# Antibody Fv against an archaeal MoaD/ThiS family protein

The most distinctive feature of this site is a tryptophan on the target, a broad aromatic side chain that both antibody chains reach. The target is a MoaD/ThiS family protein from Candidatus Bathyarchaeota archaeon, and the sequence shown may be one domain of it. Proteins of this family are typically small sulfur carriers with a ubiquitin-like fold. Everything here, structures and binding outcomes alike, is computed; nothing has been measured.

Target sequence: MVTVYVEFRGEAKRRLGIDKLTVELPENASFIELLEELERKFGWSFKDEFVDESTGSLNSKVVVLVNKTPLRRDFRLLKLKNGDTVVLFPHTVCGG

Starting design, heavy and light variable domains: VH: EVQLVESGGGLVQPGGSLRLSCAASGFTFSDYAMTWVRQAPGKGLEWVSVIFVIGPTGYADSVKGRFTISRHNSKNTLFLQMNSLRAEDTAVYYCARGNYRRGMDVWGQGTTVTVSS VL: DIQMTQSPSSLSASVGDRVTITCRASQSSSSGYNWYQQKPGKAPKLLIFATKKLHTGAPSRFSGSGSGTDFTLTISSLQPEDFATYYCQQRSLLNLGTFGQGTKLEIK

The predicted pose of the binder on its target:
């Protein structure tokens, strides 16, 4: 098992009522597997917020940082390691 | 059979309090986020509150600071404590099960709250 | 906050008609949209989830579509039991349950 530290920023923090969560994952877990575990822990949608279903790509309007580095187009190849920090900024729209 | 049954509604004066309950059966209650949704007479649906599986809660701005959602997982029961009630809180209150893939997939029949002087 | 606007607010139609109801969000989201059906005196029922997926037990004459800020519910051939009020809801972390104001579908 690997331990991943998740941080919720912006409106996600306010809406979910929590800013940090520690998540246990199988070794070699992907970013998608992290999102699926968050869905189970909250009972609420995460994957649809961060992954564009039609393309299978990361949503262009969200920000994900893994160890302070922005997650890129090849995120499906990423394997999370013990102690990784993942920061989630869901889509935020100015003026809305 | 998956069922949600609300209770605790009634007539209350402005500034008063009520506690709503929602009894769940036919599913593993602790595996689901739970919500309250209300509907004022002749009006649409308004989300009120959510409680997530791991415990965090969320509220609509119109009720924040006055309403408290809670759950007793061992008793399969969801609650809404409503304080400082106002006339605009008059509504049918539904509890609904949150399904992370499907949304609010199971609803109770509702309990009526009337706030009137 | 995200606001949801449905059009029309009410609609009269005849059995057999094709009916389209629209929902517009104030902000775009990738999370998709749900549709709920509510008959007078009854609780809402989930009809469509994830924009276009039919909930278990919902009739196949219902379909959903849309992208960006504009989403639709279509009833291909209206039946007597379809006269109800329909609500859209955006699914997202940012919008934990905002519903459209509703569209009342009435018999003509």
């Amino acid at each position: 098992m690997v331990t991943v530290y998740v941080e919720f920023r912006g409106e996600a923090k306010r809406r979910l009522g929590i800013d940090k969560l520690t998540v246990e994952l199988p070794e070699n877990a992907s970013f998608i597997e992290l999102l699926e575990e968050l869905e189970r822990k909250f009972g609420w949608s995460f994957k649809d917020e961060f992954v564009d279903e039609s393309t299978g790509s990361l949503n262009s309007k969200v920000v994900v940082l893994v160890n302070k580095t922005p997650l890129r187009r090849d995120f499906r190849l990423l394997k999370l390691k013990n102690g990784d920090t993942v920061v989630l900024f869901p889509h935020t729209v100015c003026g809305g | 059979e998956v069922q949600l049954v609300e209770s605790g509604g009634g007539l209350v004066q402005p500034g008063g309090s009520l506690r709503l309950s929602c009894a769940a059966s036919g599913f593993t209650f602790s595996d689901y986020a739970m919500t309250w949704v209300r509907q004022a007479p002749g009006k649409g649906l308004e989300w009120v509150s959510v409680i997530f599986v791991i415990g965090p809660t969320g509220y609509a701005d119109s009720v924040k600071g006055r309403f408290t959602i809670s759950r007793h997982n061992s008793k399969n029961t969801l609650f809404l404590q409503m304080n400082s009630l106002r006339a605009e809180d008059t509504a049918v209150y539904y509890c609904a099960r949150g399904n992370y893939r499907r949304g609010m997939d199971v609803w109770g029949q509702g309990t009526t709250v009337t706030v009137s002087s | 906050d995200i606001q949801m606007t449905q059009s029309p607010s009410s609609l009269s139609a005849s059995v057999g008609d094709r009916v389209t109801i629209t929902c517009r969000a104030s902000q775009s989201s990738s999370s998709g949209y749900n549709w709920y059906q509510q008959k007078p005196g009854k609780a809402p029922k989930l009809l469509i989830f994830a924009t276009k997926k039919l909930h278990t037990g919902a009739p196949s004459r219902f379909s959903g579509s849309g992208s960006g800020t504009d989403f639709t519910l279509t009833i291909s051939s209206l039946q007597p039991e379809d006269f109800a009020t329909y609500y859209c809801q955006q699914r997202s972390l940012l919008n934990l349950g905002t519903f459209g104001q509703g569209t009342k579908l009435e018999i003509k």

Numbering is sequential along each chain shown. The tryptophan is W44 of the target. In the starting model it is met by heavy T35, V50, F52 and Y100 and by light L96. Around it lie a nonpolar patch (target L16, F42, F46 and F50), acidic residues (E39, D48 and E49) and basic ones (R15 and K41). Each mutant below is compared with the baseline, meaning the best design so far.

## Heavy CDR-H2 beside K41 and F42

The first mutant carries one change, heavy V53→Q. In the baseline, V53 sits in CDR-H2, rests against target K41 and F42, and shares a backbone-to-backbone hydrogen bond with F42. Following V53→Q, this binder is predicted to bind the target much less tightly. The model no longer places the antibody on the site with confidence, so there are no new contacts to read. A likely reason is that glutamine puts a polar group where a small nonpolar one met F42. The baseline stays as it is.

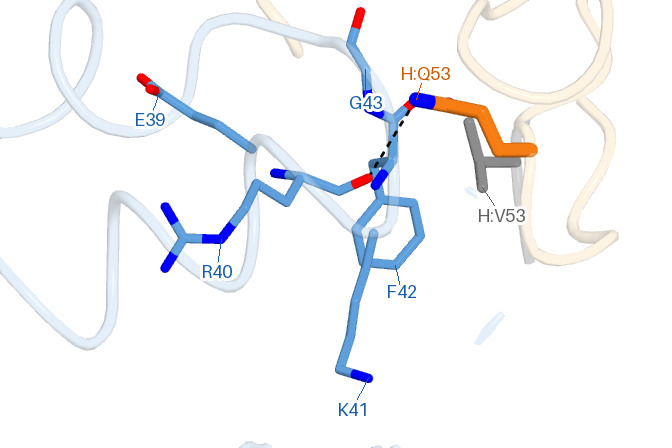
Heavy V53→Q near target K41 and F42, with the old side chain in gray, the new one in orange and the target's residues in blue. These views use one predicted model apiece and draw its polar contacts as dashes; the text follows the consensus of the predictions, so the two can differ.

The next mutant combines heavy T35→R, T57→E and G98→P with light S30→D. T35 lies against target W44, T57 only grazes R15, L16 and G17, and G98 just reaches G43. Light S30, in CDR-L1, hydrogen-bonds to the backbone of D48 and to N59. It is binding to the target that is assessed for this four-change variant, and it is predicted to bind far less strongly than the baseline. No dependable placement remains. Light S30→D adds a negative charge near D48, which probably does not help, but the four changes cannot be separated. The baseline is kept.

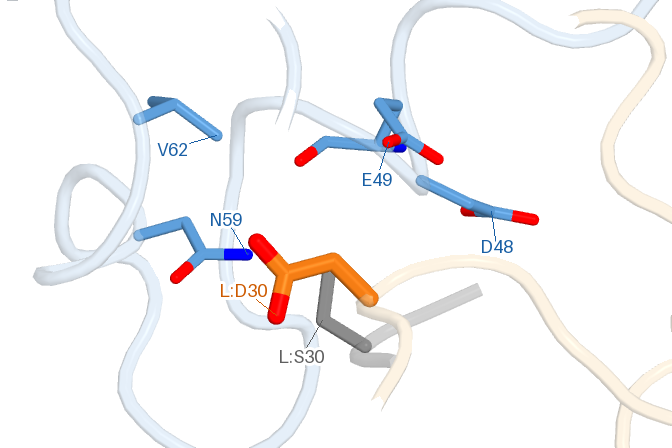
Light S30→D laid onto the earlier design's pose, near target D48, E49 and N59.

## Light CDR-L1 and CDR-L3 beside the acidic and nonpolar residues

This mutant changes only the light chain: S28→T, S30→E, S31→N and L93→N. S28 lightly touches target K61, S30 makes the hydrogen bonds just described, and S31 hydrogen-bonds to E49. L93, in CDR-L3, covers L16, F46, E49 and F50. After these changes, the binder is predicted to show a large loss in affinity relative to the baseline. The modelled complex is too uncertain to show where the new side chains go. Asparagine at 93 is a poor match for the nonpolar L16, F46 and F50, which may contribute, though the other three changes could matter as much. The baseline is unchanged.

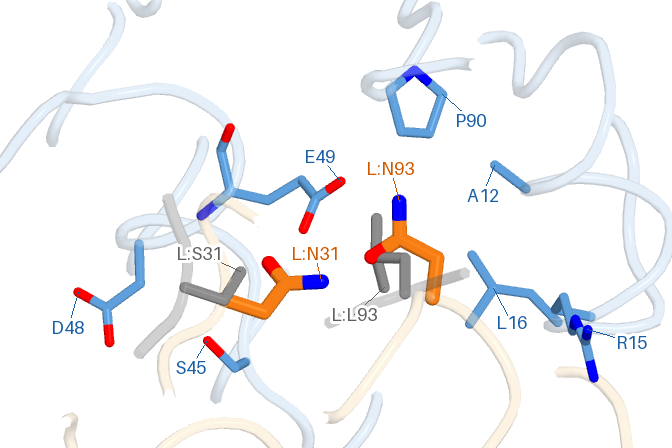
Light L93→N and S31→N laid onto the earlier design's pose, near target L16, D48 and E49.

Light L96→M is a single change in CDR-L3, where L96 rests on target R15 and W44. With L96→M, the binder is expected to bind about as tightly as the baseline. M96 touches the same two residues, while heavy V50 loses W44 and heavy Y100 loses G43. Leucine and methionine are both nonpolar and similar in size, which probably explains the small effect. The change is not carried forward.

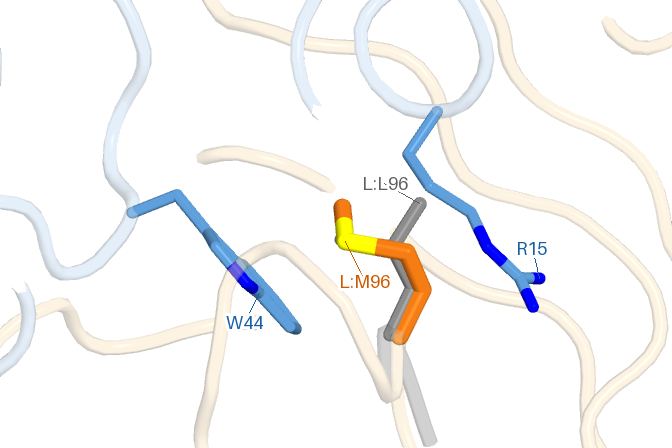
Light L96→M near target R15 and W44.

## Heavy CDR-H3 over G43 and W44

Heavy G98→Q alters a CDR-H3 glycine that does little more than graze target G43. Following G98→Q, this binder is predicted to bind the target more tightly, by a plain margin. Q98 now lies against W44. Glycine has no side chain to offer, so the gain plausibly comes from giving the tryptophan something to rest on. G98→Q is carried forward and its design becomes the baseline.

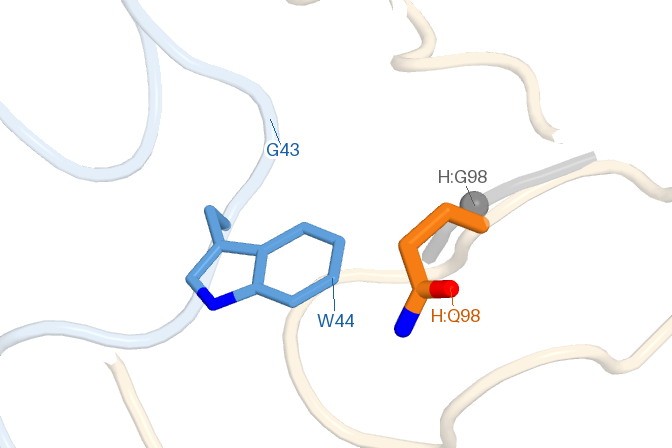
Heavy G98→Q near target G43 and W44.

The next mutant joins heavy F52→V, V53→D and I54→L with light S92→R. In the baseline F52 covers target L16, F42 and W44, and V53 sits on K41 and F42. I54 meets L21, K41 and F42, and both V53 and I54 hydrogen-bond through their backbones, to F42 and K41 respectively. Light S92 lies close to W44 and E49 without much contact. It is binding to the target that is assessed for this combination, and the variant is predicted to bind far less strongly than the baseline. Its placement is not reliable. Replacing F52 with valine leaves less nonpolar surface for L16, F42 and W44, a possible part of the loss, but no single change can be blamed. The baseline remains.

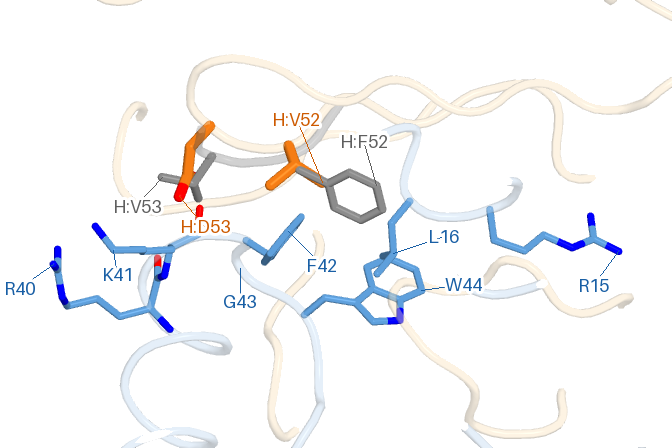
Heavy F52→V and V53→D laid onto the earlier design's pose, near target L16, F42 and W44.

Another four-change mutant brings together heavy T57→P and Y100→K with light K53→N and L94→F. T57 grazes target R15, L16 and G17, Y100 covers E39, G43 and W44, and light K53 has no steady contact. Light L94 meets E11, P90 and H91, and its backbone hydrogen-bonds to R15. After these changes, the binder is predicted to show a large loss in affinity relative to the baseline. Yet K100 keeps all three of Y100's contacts, and F94 keeps the bond to R15 while touching E11, A12, E49 and P90. Light S31 also gains contact with D48, including a hydrogen bond to its backbone, and heavy P56 reaches L16. Against that, P57 has no steady contact and light L93 loses P90. These contacts do not account for so large a drop. None of the four changes is kept.

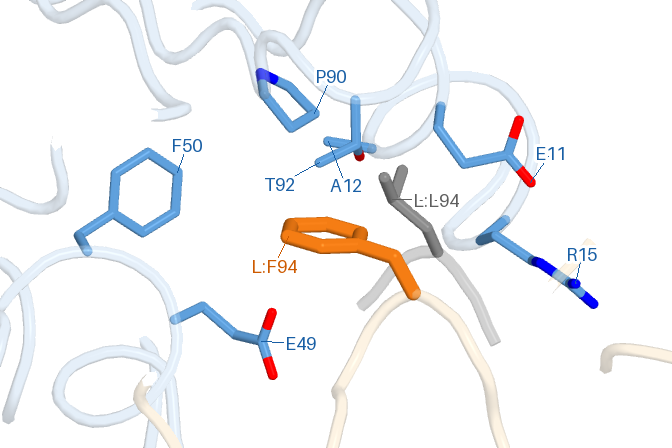
Light L94→F near target R15, E49 and P90.

## Heavy CDR-H1 at G43 and light CDR-L1 away from the contact

Heavy A33→S changes a small CDR-H1 residue that sits directly on target G43. With A33→S, the binder is expected to bind less tightly, by a plain margin. S33 stays on G43 and even adds a hydrogen bond to its backbone, while heavy P56 loses G17 and light L94 loses P90. Those lost contacts may matter, but the new hydrogen bond should help, so the contacts do not settle the question. Alanine stays in the baseline.

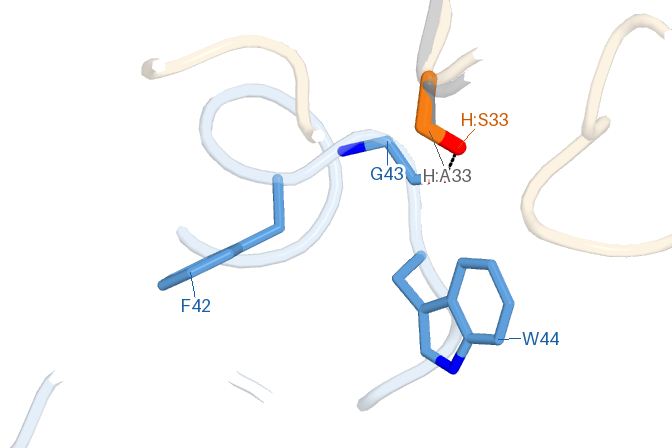
Heavy A33→S near target F42, G43 and W44.

Light Y33→A removes a large aromatic side chain from CDR-L1, one that has no steady contact with the target. Following Y33→A, this binder is predicted to bind the target about as tightly as the baseline. A33 makes no steady contact either. With nothing touching the target before or after, little change is a reasonable result. The baseline keeps tyrosine.

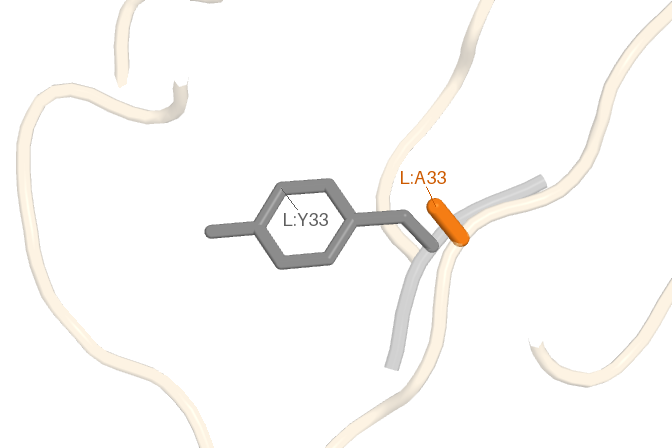
Light Y33→A, with no target residue close enough to be drawn.

## The edge of CDR-H2 by G17 and I18, with light CDR-L3

This mutant combines heavy P56→E and T57→E with light S28→L and S92→R. P56 covers target G17 and I18, and T57 brushes R15, L16 and G17. Light S28 hydrogen-bonds to K61, and S92 lies near W44 and E49. It is binding to the target that is assessed for the combination, and the variant is predicted to bind less strongly than the baseline. R92 gains a salt bridge with E49 and reaches H91, hydrogen-bonding to its backbone. L28 swaps the K61 bond for a backbone hydrogen bond to H91. E56 keeps only I18, E57 still just brushes its neighbors, and heavy I54 loses L21. The charged E56 suits nonpolar I18 poorly, which may offset the gains at R92, though the changes are not separated. The baseline stands.

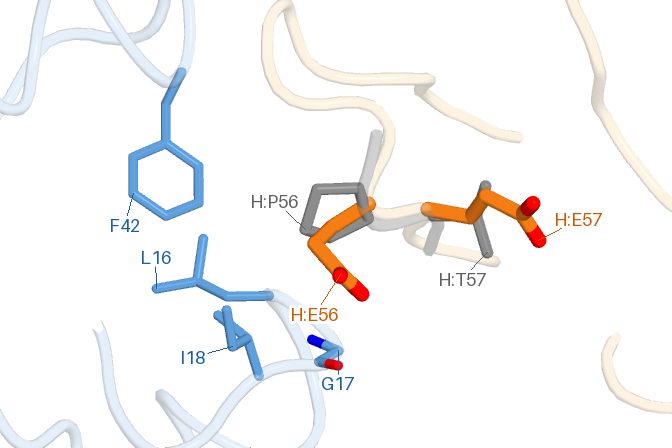
Heavy P56→E and T57→E near target L16, G17 and I18.

Light L96→M is now tried on the baseline that carries heavy Q98. L96 still rests on target R15 and W44. After L96→M, the binder is predicted to show near parity in affinity with the baseline. M96 keeps both contacts, consistent with one nonpolar side chain standing in for another. Leucine is retained.

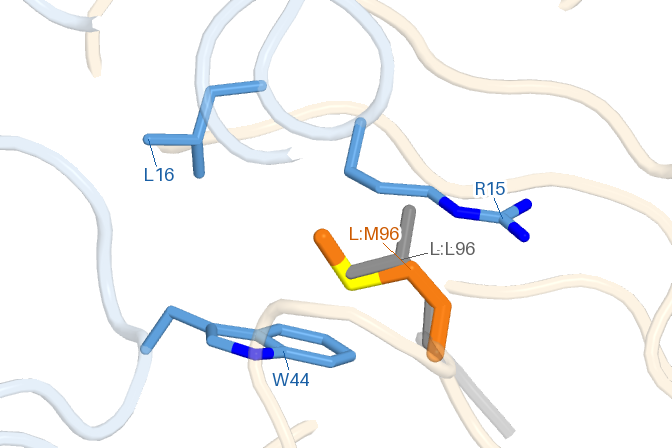
Light L96→M near target R15, L16 and W44.

Light L96→I tests a branched side chain at the same place, against the same R15 and W44. With L96→I, the binder is expected to bind just about as tightly. I96 holds both residues, light S92 gains a hydrogen bond to E49, and light L93 loses L16. The shared nonpolar character again seems to be enough. The baseline does not change.

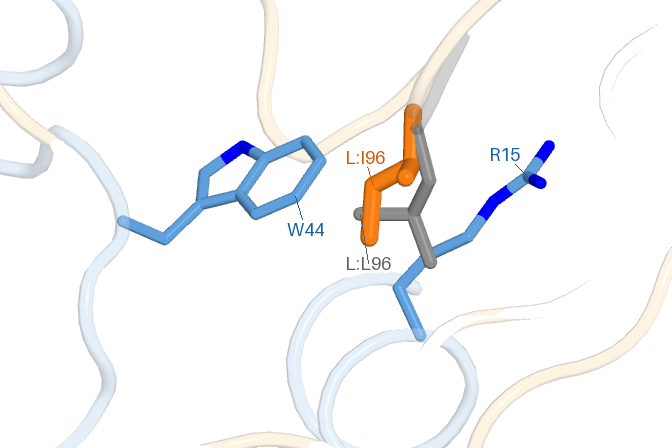
Light L96→I near target R15 and W44.

Heavy V53→Y returns to the valine on target K41 and F42, with its backbone hydrogen bond to F42. Following V53→Y, this binder is predicted to bind the target much less tightly. The model loses a trustworthy placement here too. Tyrosine is far larger than valine, so lack of room is a plausible cause. Valine stays.

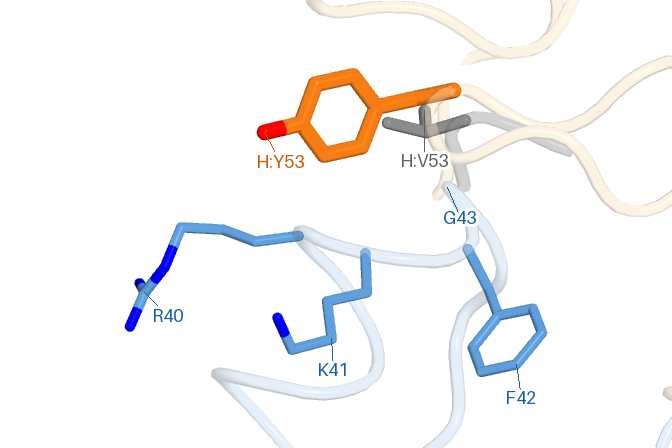
Heavy V53→Y near target K41, F42 and G43.

Heavy P56→K changes the proline on target G17 and I18 by itself. It is binding to the target that is assessed for the P56→K variant, and it is predicted to bind less strongly than the baseline. K56 touches the same two residues, and light D1 even gains a backbone-to-backbone hydrogen bond with G96. A long charged side chain is probably a poorer partner for I18 than compact proline. The baseline keeps P56.

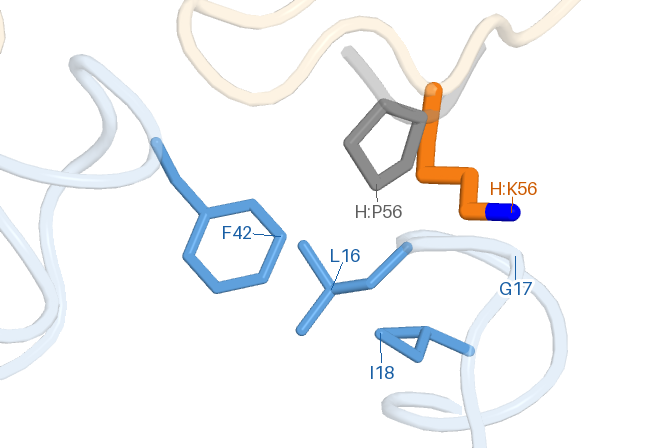
Heavy P56→K near target G17 and I18.

## CDR-H3 beside E39, and the rim around R15

Heavy Y100→K is now tried alone. Y100 covers target E39, G43 and W44. After Y100→K, the binder is predicted to show a plain gain in affinity over the baseline. K100 keeps all three contacts. Heavy R101 forms a salt bridge with E39, light R91 reaches W44, and the backbone of light S92 hydrogen-bonds to W44. Light S30 loses its bond to the D48 backbone, and light L96 loses R15. Positive charge beside acidic E39 is the likely advantage. K100 is carried forward in the new baseline.

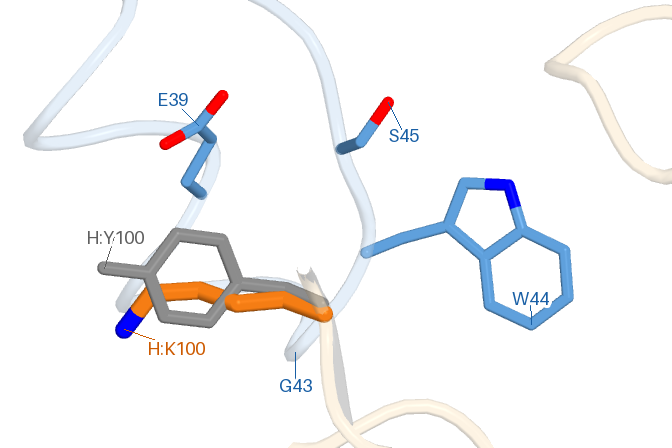
Heavy Y100→K near target E39, G43 and W44.

The next mutant joins heavy G58→S with light L93→I, L94→F and N95→S. G58 and N95 have no steady contact. L93 covers target L16, F46, E49 and P90, while L94 meets E11, P90 and H91 and hydrogen-bonds to R15 through its backbone. With these four changes, the binder is expected to bind more tightly, by a plain margin. S58 hydrogen-bonds to the backbone of R15, and I93 covers L16, F42, W44 and F46. F94 keeps its R15 bond and spreads over A12, L16, F46, E49, F50 and P90, while S95 only grazes R15. Heavy T35 and V50 now touch W44, and light S30 regains its bond to the D48 backbone. Heavy I54 loses F42, light R91 loses W44, and heavy R101 no longer sits near the like-charged K47. The larger nonpolar contact in CDR-L3 probably helps, but the credit belongs to the four together. All four are carried forward.

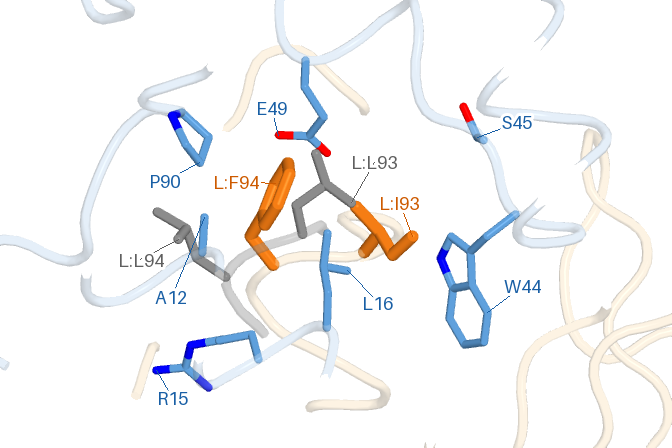
Light L94→F and L93→I near target L16, W44, E49 and P90.

This last mutant is the overall best, and its predicted affinity is far better than the starting design's. It differs from the start by heavy G58→S, G98→Q and Y100→K and light L93→I, L94→F and N95→S.

Final design, heavy and light variable domains: VH: EVQLVESGGGLVQPGGSLRLSCAASGFTFSDYAMTWVRQAPGKGLEWVSVIFVIGPTSYADSVKGRFTISRHNSKNTLFLQMNSLRAEDTAVYYCARQNKRRGMDVWGQGTTVTVSS VL: DIQMTQSPSSLSASVGDRVTITCRASQSSSSGYNWYQQKPGKAPKLLIFATKKLHTGAPSRFSGSGSGTDFTLTISSLQPEDFATYYCQQRSIFSLGTFGQGTKLEIK

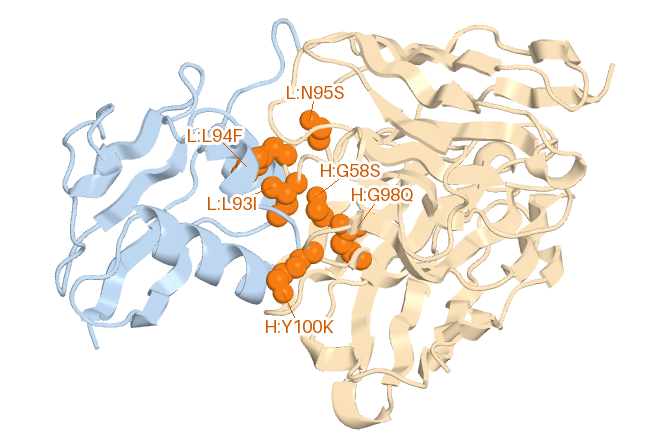
The whole final complex, with the target in pale blue, the binder in pale orange and the side chains that differ from the start as orange spheres.

## What this target wants from a binder

The predictions favor a nonpolar heavy CDR-H2 against target L16, K41 and F42. Heavy V53 is the most sensitive position tested: polar glutamine and bulky tyrosine each fail badly alone, and aspartate fails within a group. Keep it small and nonpolar. Heavy P56 is best left as proline, since lysine alone costs affinity and glutamate appears in a losing group. Heavy A33, on G43, is best left as alanine, though the reason is unclear.

Around W44, the predictions favor side chains that give the tryptophan contact. Heavy Q98 does this better than glycine. Light 96 accepts leucine, methionine or isoleucine almost equally, so it needs a nonpolar side chain more than a particular one. Heavy 100 favors lysine beside E39. That change helps alone, so the failure of the earlier group containing it probably lies with its other changes or their combination.

In light CDR-L3, isoleucine at 93 and phenylalanine at 94 suit the nonpolar patch in the best design, but neither was tested alone, and phenylalanine at 94 also appears in a losing group. Light S30 and S31 offer small polar side chains to D48, N59 and E49. Acidic replacements at S30 appear only in losing groups, so avoiding them is sensible but unproven. Light S92→R also appears only in losing groups, despite its salt bridge with E49 in one of them. A new polar contact, then, is not enough by itself: the predictions favor keeping the nonpolar core intact first, then placing positive charge near E39.